# Shaping a nanobody interface against a TetR-type protein

The starting design is a nanobody that lies across an HTH TetR-type domain-containing protein from Mycolicibacterium. Nothing here was measured in a lab: the structures are computed, and every effect is judged by prediction.

Target: MAAATRVIREHGVSKATTRRIADEAGAPLASLHYCFRGKDELYEMVMETLGVEGRSRLAESVTAGMGVSAAAGAILRETAAWALQTFEDRLTDYEVAIWAIRSTEFAQIPKKTYRTWIKHLGGLCRDARRDDEPEYDYDALGRMLLVLIDGFIIQHQMLQTRHTSKQAEVSIATIQAAITSGVFSRS

Starting nanobody: EVQLVESGGGLVRAGGSLRLSCAASLRSPSLSILAMGWFRQDPGKEREFVAAIDWLDGRTSYPDSVKGRFTISKDNARNAVYLQMNNLKPEDTAVYYCAVLLLIKTGRELYEYWGQGTQVTVSS

Here is the predicted structure of the unmutated complex.
Amino acid sequence: MAAATRVIREHGVSKATTRRIADEAGAPLASLHYCFRGKDELYEMVMETLGVEGRSRLAESVTAGMGVSAAAGAILRETAAWALQTFEDRLTDYEVAIWAIRSTEFAQIPKKTYRTWIKHLGGLCRDARRDDEPEYDYDALGRMLLVLIDGFIIQHQMLQTRHTSKQAEVSIATIQAAITSGVFSRS
Amino acid sequence: EVQLVESGGGLVRAGGSLRLSCAASLRSPSLSILAMGWFRQDPGKEREFVAAIDWLDGRTSYPDSVKGRFTISKDNARNAVYLQMNNLKPEDTAVYYCAVLLLIKTGRELYEYWGQGTQVTVSS
């Protein structure tokens, strides 16, 4: 028999994650709380678990040596498709992150999450580089990609439009033009 | 949404060893394991923590009563956790329950599920 046990998060975390914790009176918070020292470690574990899946998914869209411009396009296209399929969860993720950055106890977690994503995105571009391309500032590429990804998701939520993938194609064309014209080239 | 299957219990003499296994069958791709562990319960008492393992980095935890004698390990590919129990004592006699902490990625919800338990009996 599997027994569902309620897990309660503190105030300021998304209602979706603190939600309808099963009304099981007396159930421990997570009998497995021994794997973390407090709510910040649980939040970190949740965010890292979600992040590993997302980073793996994007890595599958990039082939070594495909070219940095093509990789940027693949990354943005895959992210836009994924964001459309899971947009309510994206809104929840932003709500939790904004709550966390206002907290001295939790603020380090979304900061680490963003740094990890920037490094991962830049690394995918680095792996995609052809020998006949210039060397790029991969941190700048990763950061700009994350700016565009956040913009897709936020504007999809705020505008409630079905045309986020069309916006993704405009953003793709824009960053590819910037790559081609040398904006991200070293020297 | 999840099924836990425990095995490996039984009768053993004091000083002996047993290895418990627990496999989680996740019925949805929206589920991710955050941690798994083992608890035990004597009749009429509350469940006692025995071992836990973090699914992401593999960090383990044990109470002093079993530290050094019990070892928890995992197999990510099989969604399984194992408890190697060495130097068993009569006071280790209990029903041993597997537990899993799940993230339901859709909706960002946390649930904890328990197995049906497997009996371990340590004779003097």

Numbering is sequential along each chain, not by an antibody scheme. The nanobody's CDR3 reaches from the target's N-terminus to its helical residues Val46, Leu50, Asp89 and Asp93. CDR1 and CDR2 sit near target Cys35 and Met45, while the framework covers target Ser31, Leu32 and Tyr34.

Each step edits the nanobody and compares the result with the parent, the best design so far.

## The CDR3 tip and neighboring loops

Step 1 is R108Y. In CDR3, Arg108 rests against target Leu50 and forms salt bridges with target Asp89 and Asp93, despite nearby target Arg90. The variant is predicted to bind worse and is dropped. Tyrosine reaches target Val46, Met47 and Val96 and hydrogen-bonds to Asp93, but a neutral ring probably cannot make up for the lost charge pairing.

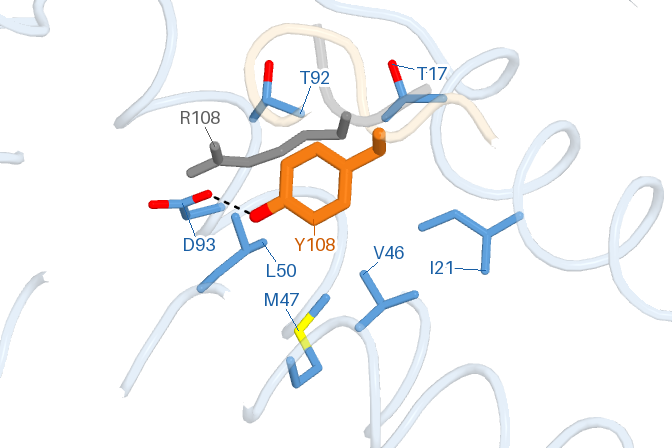
R108Y near target Val46, Leu50 and Asp93, with the old side chain gray, the new one orange and target residues blue. Each close-up shows one of several predicted models, with close polar atoms joined by dashes; some don't hold up in repeat predictions, and the text doesn't count them.

Step 2 combines D54N in CDR2 with Y113L in CDR3. Asp54 touches target Met45, and Tyr113 touches target Ala2. The pair is predicted to be advantageous and becomes the parent. The pose shifts: Asn54 hydrogen-bonds to the backbone of target Cys35, while Leu113 has no lasting contact. An amide can donate a hydrogen bond where aspartate cannot, which may help, but neither edit is tested alone.

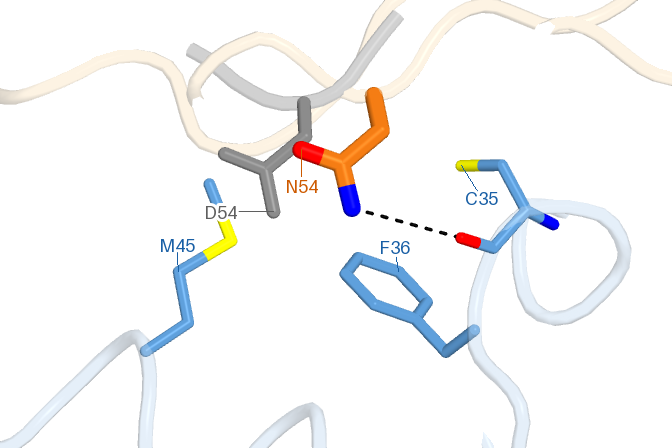
D54N beside target Cys35, Phe36 and Met45.

Step 3 pairs S32R in CDR1 with R108F. Ser32 only grazes target Thr49, while Arg108 now has a backbone hydrogen bond to target Ile21 as well as its salt bridge to Asp93. By the model, this variant is less likely to bind, and both edits are discarded. In a shifted pose, Arg32 pairs with target Glu53 and Phe108 meets target Val46 and Val96. Losing the Asp93 bridge may be the cost, though the edits cannot be separated.

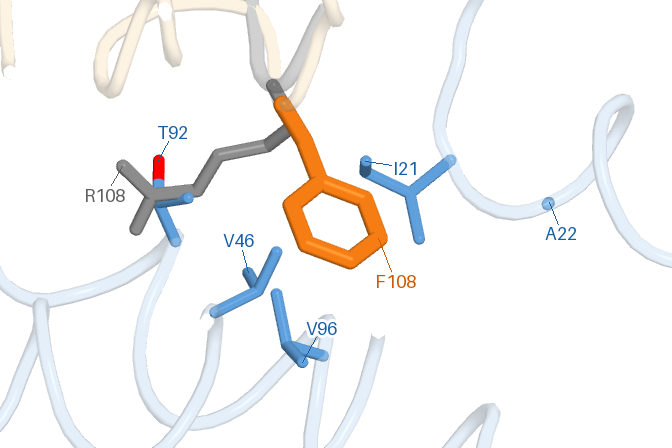
R108F near target Ile21, Val46 and Val96, with the old binder overlaid on the new pose.

Step 4, D57T, removes a CDR2 negative charge close to target Glu41. The edit is predicted to be tolerated, with no clear gain, so the parent stays. Thr57 finds no regular partner, and the pose moves, parting the nanobody's Arg108 from target Ile21. Any relief from repulsion appears small or offset.

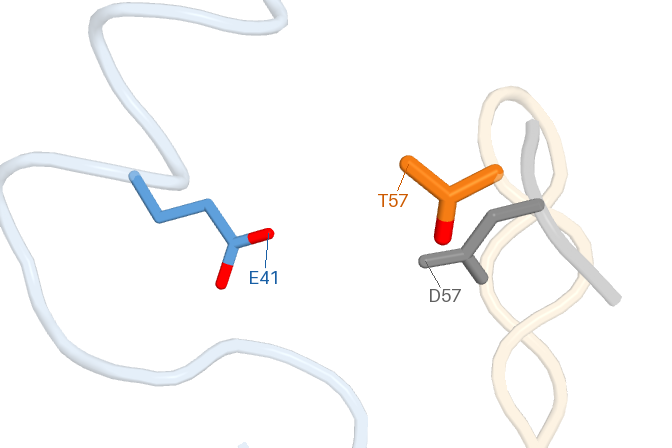
D57T near target Glu41.

Step 5 tries R108Y on the current parent, again replacing the arginine paired with target Asp93. It is predicted to be damaging and is set aside. Tyrosine packs broadly and hydrogen-bonds to Asp93, but the pose shifts and the backbone bond to target Ile21 disappears. As in step 1, extra packing seems a poor trade for charge.

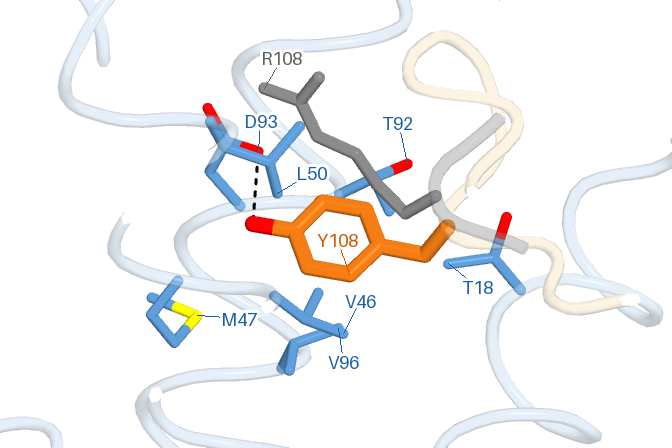
R108Y among target Val46, Met47, Leu50, Asp93 and Val96.

Step 6, R108W, puts a larger ring in place of the same arginine, which lies against target Ile21, Leu50 and Thr92. The design is predicted to bind worse and is not kept. With the pose altered, tryptophan reaches target Tyr43 and hydrogen-bonds to Asp93. This suggests that a neutral donor is not enough here.

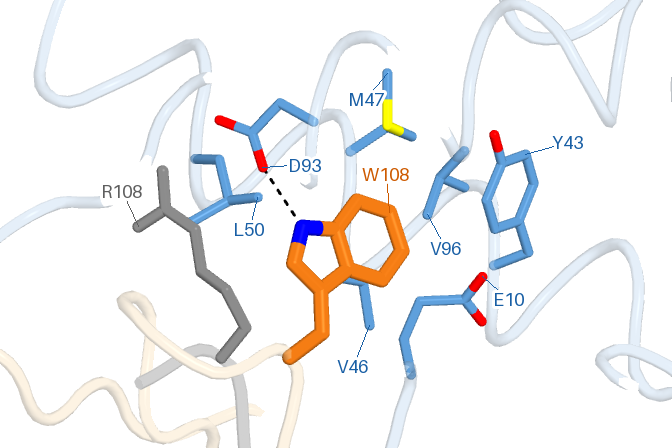
R108W near target Tyr43, Met47, Asp93 and Val96.

Step 7 is G107K in CDR3, where the glycine backbone hydrogen-bonds to target Asp89. Predicted binding is about the same, and glycine is retained. The pose shifts and Lys107 makes no persistent contact. A positive charge near an acidic patch seems to add little unless it finds a partner.

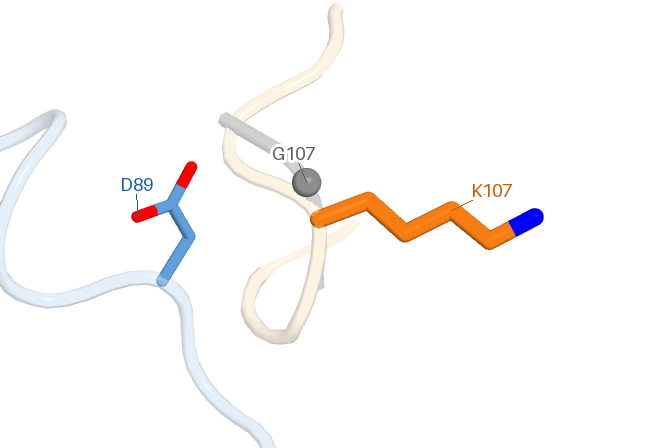
G107K near target Asp89.

Step 8, Y111H, replaces a CDR3 tyrosine resting on target Ala16. The edit is predicted to be tolerated but brings no advantage and is not adopted. Histidine holds no steady contact, suggesting that this parent depends little on the tyrosine's packing.

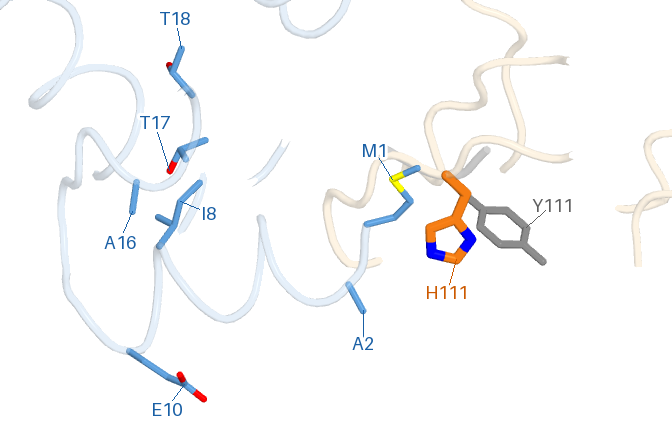
Y111H near target Ala16, Thr17 and Thr18.

## Aliphatic side chains at the interface

Step 9, L34V, shortens a CDR1 leucine lying against target Met45. The model makes this variant less likely to bind, so leucine stays. Valine keeps Met45 and adds target Phe36, but the nanobody's Ala52 and Asn54 lose target Cys35. The shorter, branched side chain may disturb how CDR2 sits.

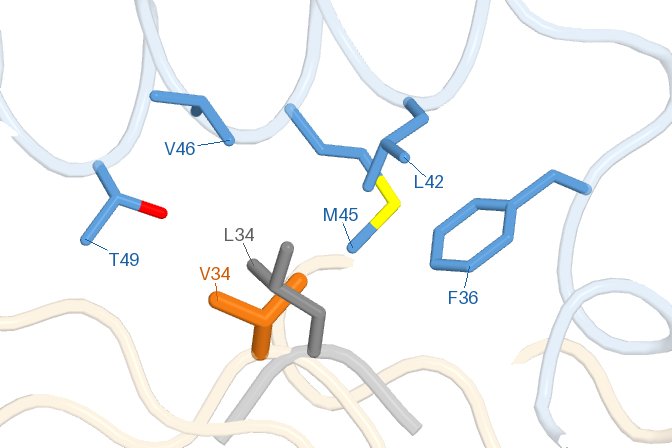
L34V near target Phe36 and Met45.

Step 10 is L110Q in CDR3, where Leu110 shares a backbone hydrogen bond with target Arg19. The edit is predicted to be damaging and is dropped. Glutamine loses that bond and merely brushes target Leu42 and Val46, and CDR2 packing on target Cys35 is lost too. A polar amide probably suits these nonpolar neighbors poorly.

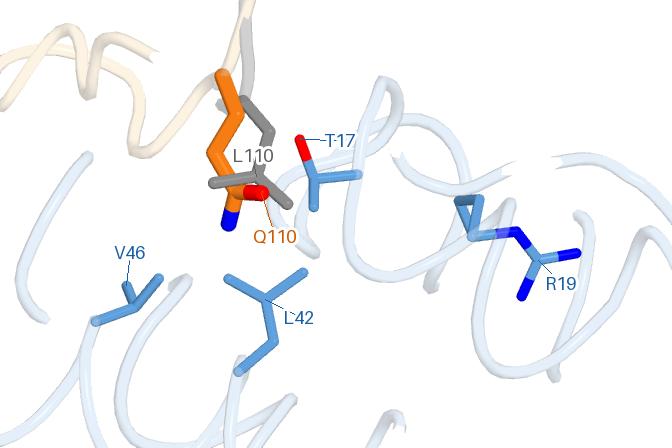
L110Q near target Arg19, Leu42 and Val46.

Step 11, L101K, replaces a CDR3 leucine nestled against target Ala30 and Phe36. The variant is predicted to bind worse, leaving the parent in place. Lysine touches target Leu32 and Phe36 without a salt bridge, and the shifted CDR3 loses backbone bonds to target Arg19 and Ile21. An unpaired charge in nonpolar surroundings is the likely problem.

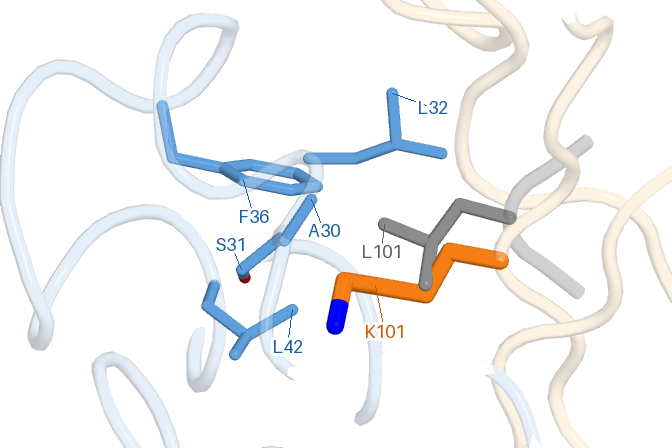
L101K among target Ala30, Leu32 and Phe36.

Step 12, R108I, swaps the arginine that bridges to target Asp93 for a compact hydrophobic residue. Binding is less likely, by the model, and arginine remains. Isoleucine meets target Leu50, Thr92 and Val96 in a shifted pose, with no polar bond. Every replacement tried here gives up the positive charge, making that the simplest shared explanation.

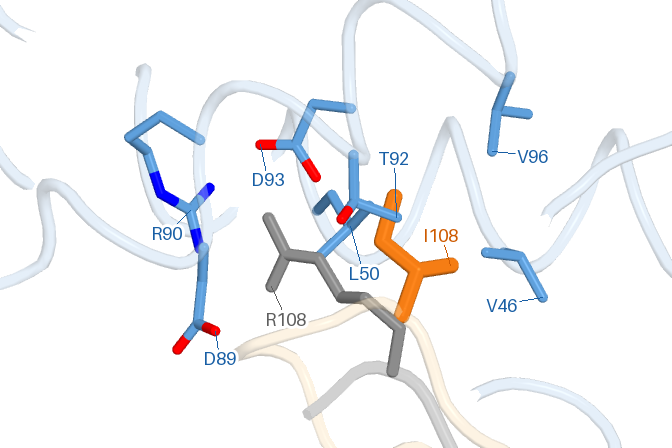
R108I near target Leu50, Thr92, Asp93 and Val96.

## The CDR2 edge

Step 13 is L56K, at a leucine that touches target Met45. The design is predicted to bind better and becomes the parent. Lysine preserves that contact and adds a salt bridge to target Glu48. Its hydrocarbon stem probably does the leucine's job, while its charged tip, unlike that of Lys101, has a partner.

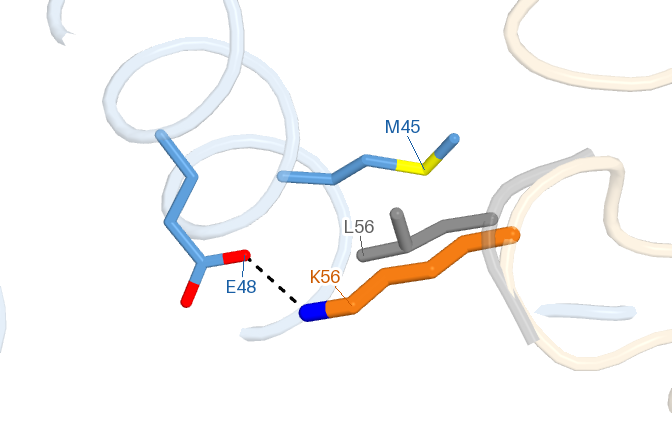
L56K beside target Met45 and Glu48.

Step 14, N54M, replaces the asparagine hydrogen-bonded to the backbone of target Cys35. The edit is predicted to be damaging and is not carried forward. Methionine lies against target Cys35, Phe36 and Glu41 as the pose shifts. It cannot reproduce the hydrogen bond, which probably matters more than the added packing.

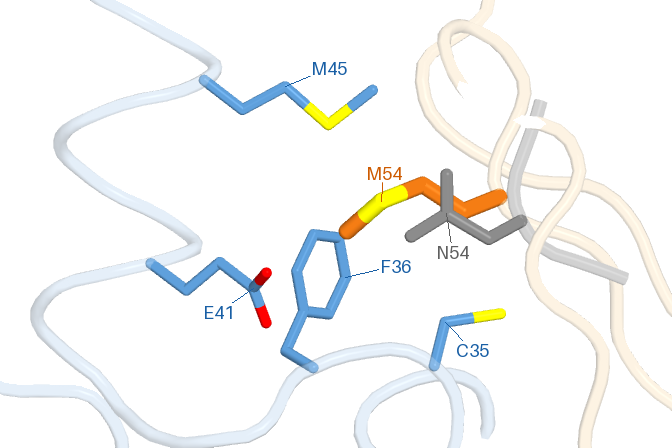
N54M near target Cys35, Phe36 and Glu41.

## Along CDR3

Step 15, V100L, enlarges a valine in only slight contact with target Leu32. By the model, the variant is more likely to bind, and it becomes the parent. Leucine hardly touches Leu32 either, so its own contacts do not explain the gain. The effect may be indirect: framework Gln3 and Leu4 now engage target His11, and Leu4 also meets target Val13.

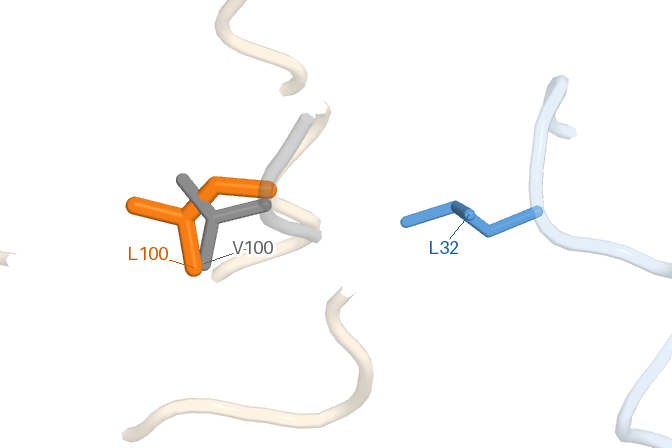
V100L near target Leu32, with the old binder overlaid on the new pose.

Step 16 is E112D. Glu112 shares a backbone hydrogen bond with target Thr17 and also bonds to the backbone of target Ser31. The variant is predicted to bind worse, so glutamate stays. Aspartate keeps the Ser31 bond and touches target Ala30 but loses Thr17, while framework Leu4 loses target His11 and Val13. The shorter side chain may be unable to satisfy both sites at once.

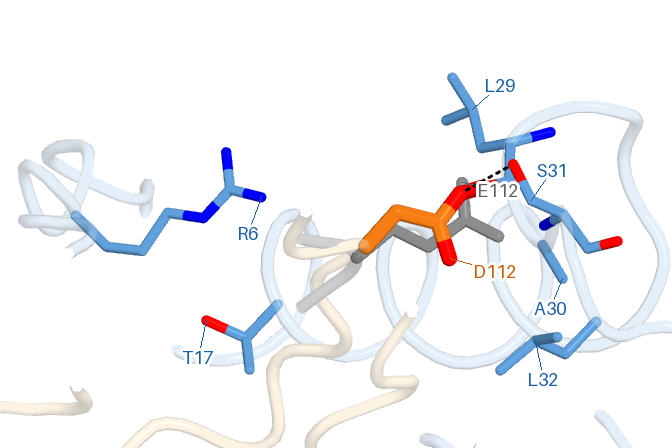
E112D near target Thr17, Ala30 and Ser31.

Step 17 combines K105Y and G107K. Lys105 leans on target Leu50, and the Gly107 backbone bonds to target Asp89. The design is predicted to bind far worse, and neither edit is kept. Tyr105 meets target Leu50 and Glu53, Lys107 skims target Glu88, and the shifted pose loses the framework contacts with target His11 and Val13. G107K alone was tolerated in an earlier parent, which points toward K105Y or the combination without settling the cause.

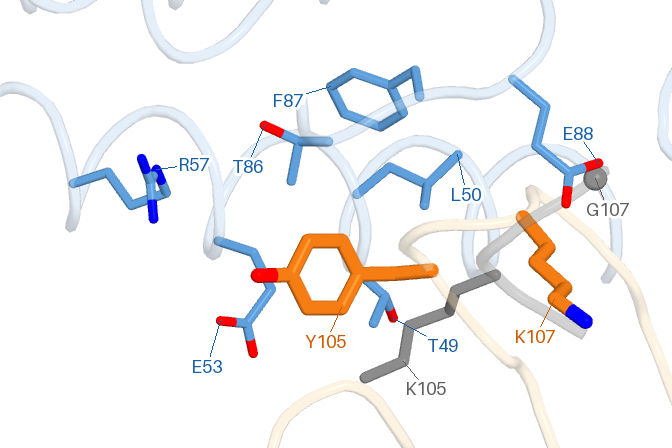
K105Y and G107K near target Leu50, Glu53 and Glu88.

## What the target favors

The best design is the one from step 15, carrying D54N, L56K, V100L and Y113L. It is predicted to bind far better than the start, with a confidently modelled interface.

Final nanobody: EVQLVESGGGLVRAGGSLRLSCAASLRSPSLSILAMGWFRQDPGKEREFVAAINWKDGRTSYPDSVKGRFTISKDNARNAVYLQMNNLKPEDTAVYYCALLLLIKTGRELYELWGQGTQVTVSS

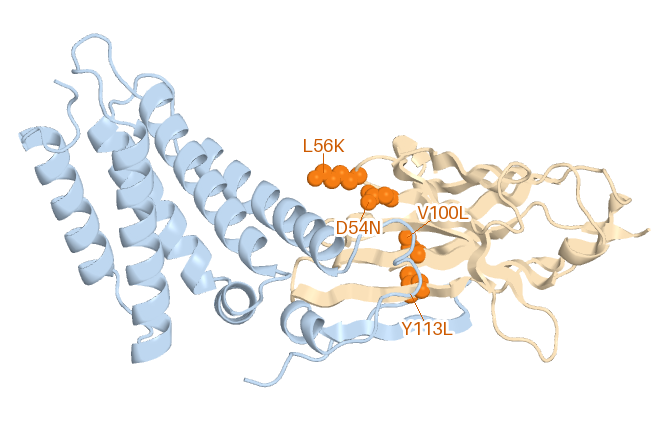
The final complex, with the target pale blue, the nanobody pale orange and side chains that differ from the start as orange spheres.

The predictions favor positive charges with definite partners: the nanobody's Arg108 at target Asp89 and Asp93, and Lys56 at target Glu48. They prefer a small hydrogen-bond donor, Asn54, at the backbone of target Cys35, and the reach of Glu112 near target Thr17 and Ser31. Leucine suits nanobody positions 34, 101 and 110, along with position 100, where its benefit seems indirect. Positions 57 and 111 appear more forgiving, as does 107 when edited alone.

The predictions argue against trading the charge at 108 or the hydrogen bond at 54 for more packing, placing polar side chains at 101 or 110, shortening 34 or 112, and combining Tyr105 with Lys107. They favor edits that preserve the backbone hydrogen bonds linking CDR3 and the framework to target residues 11 to 21.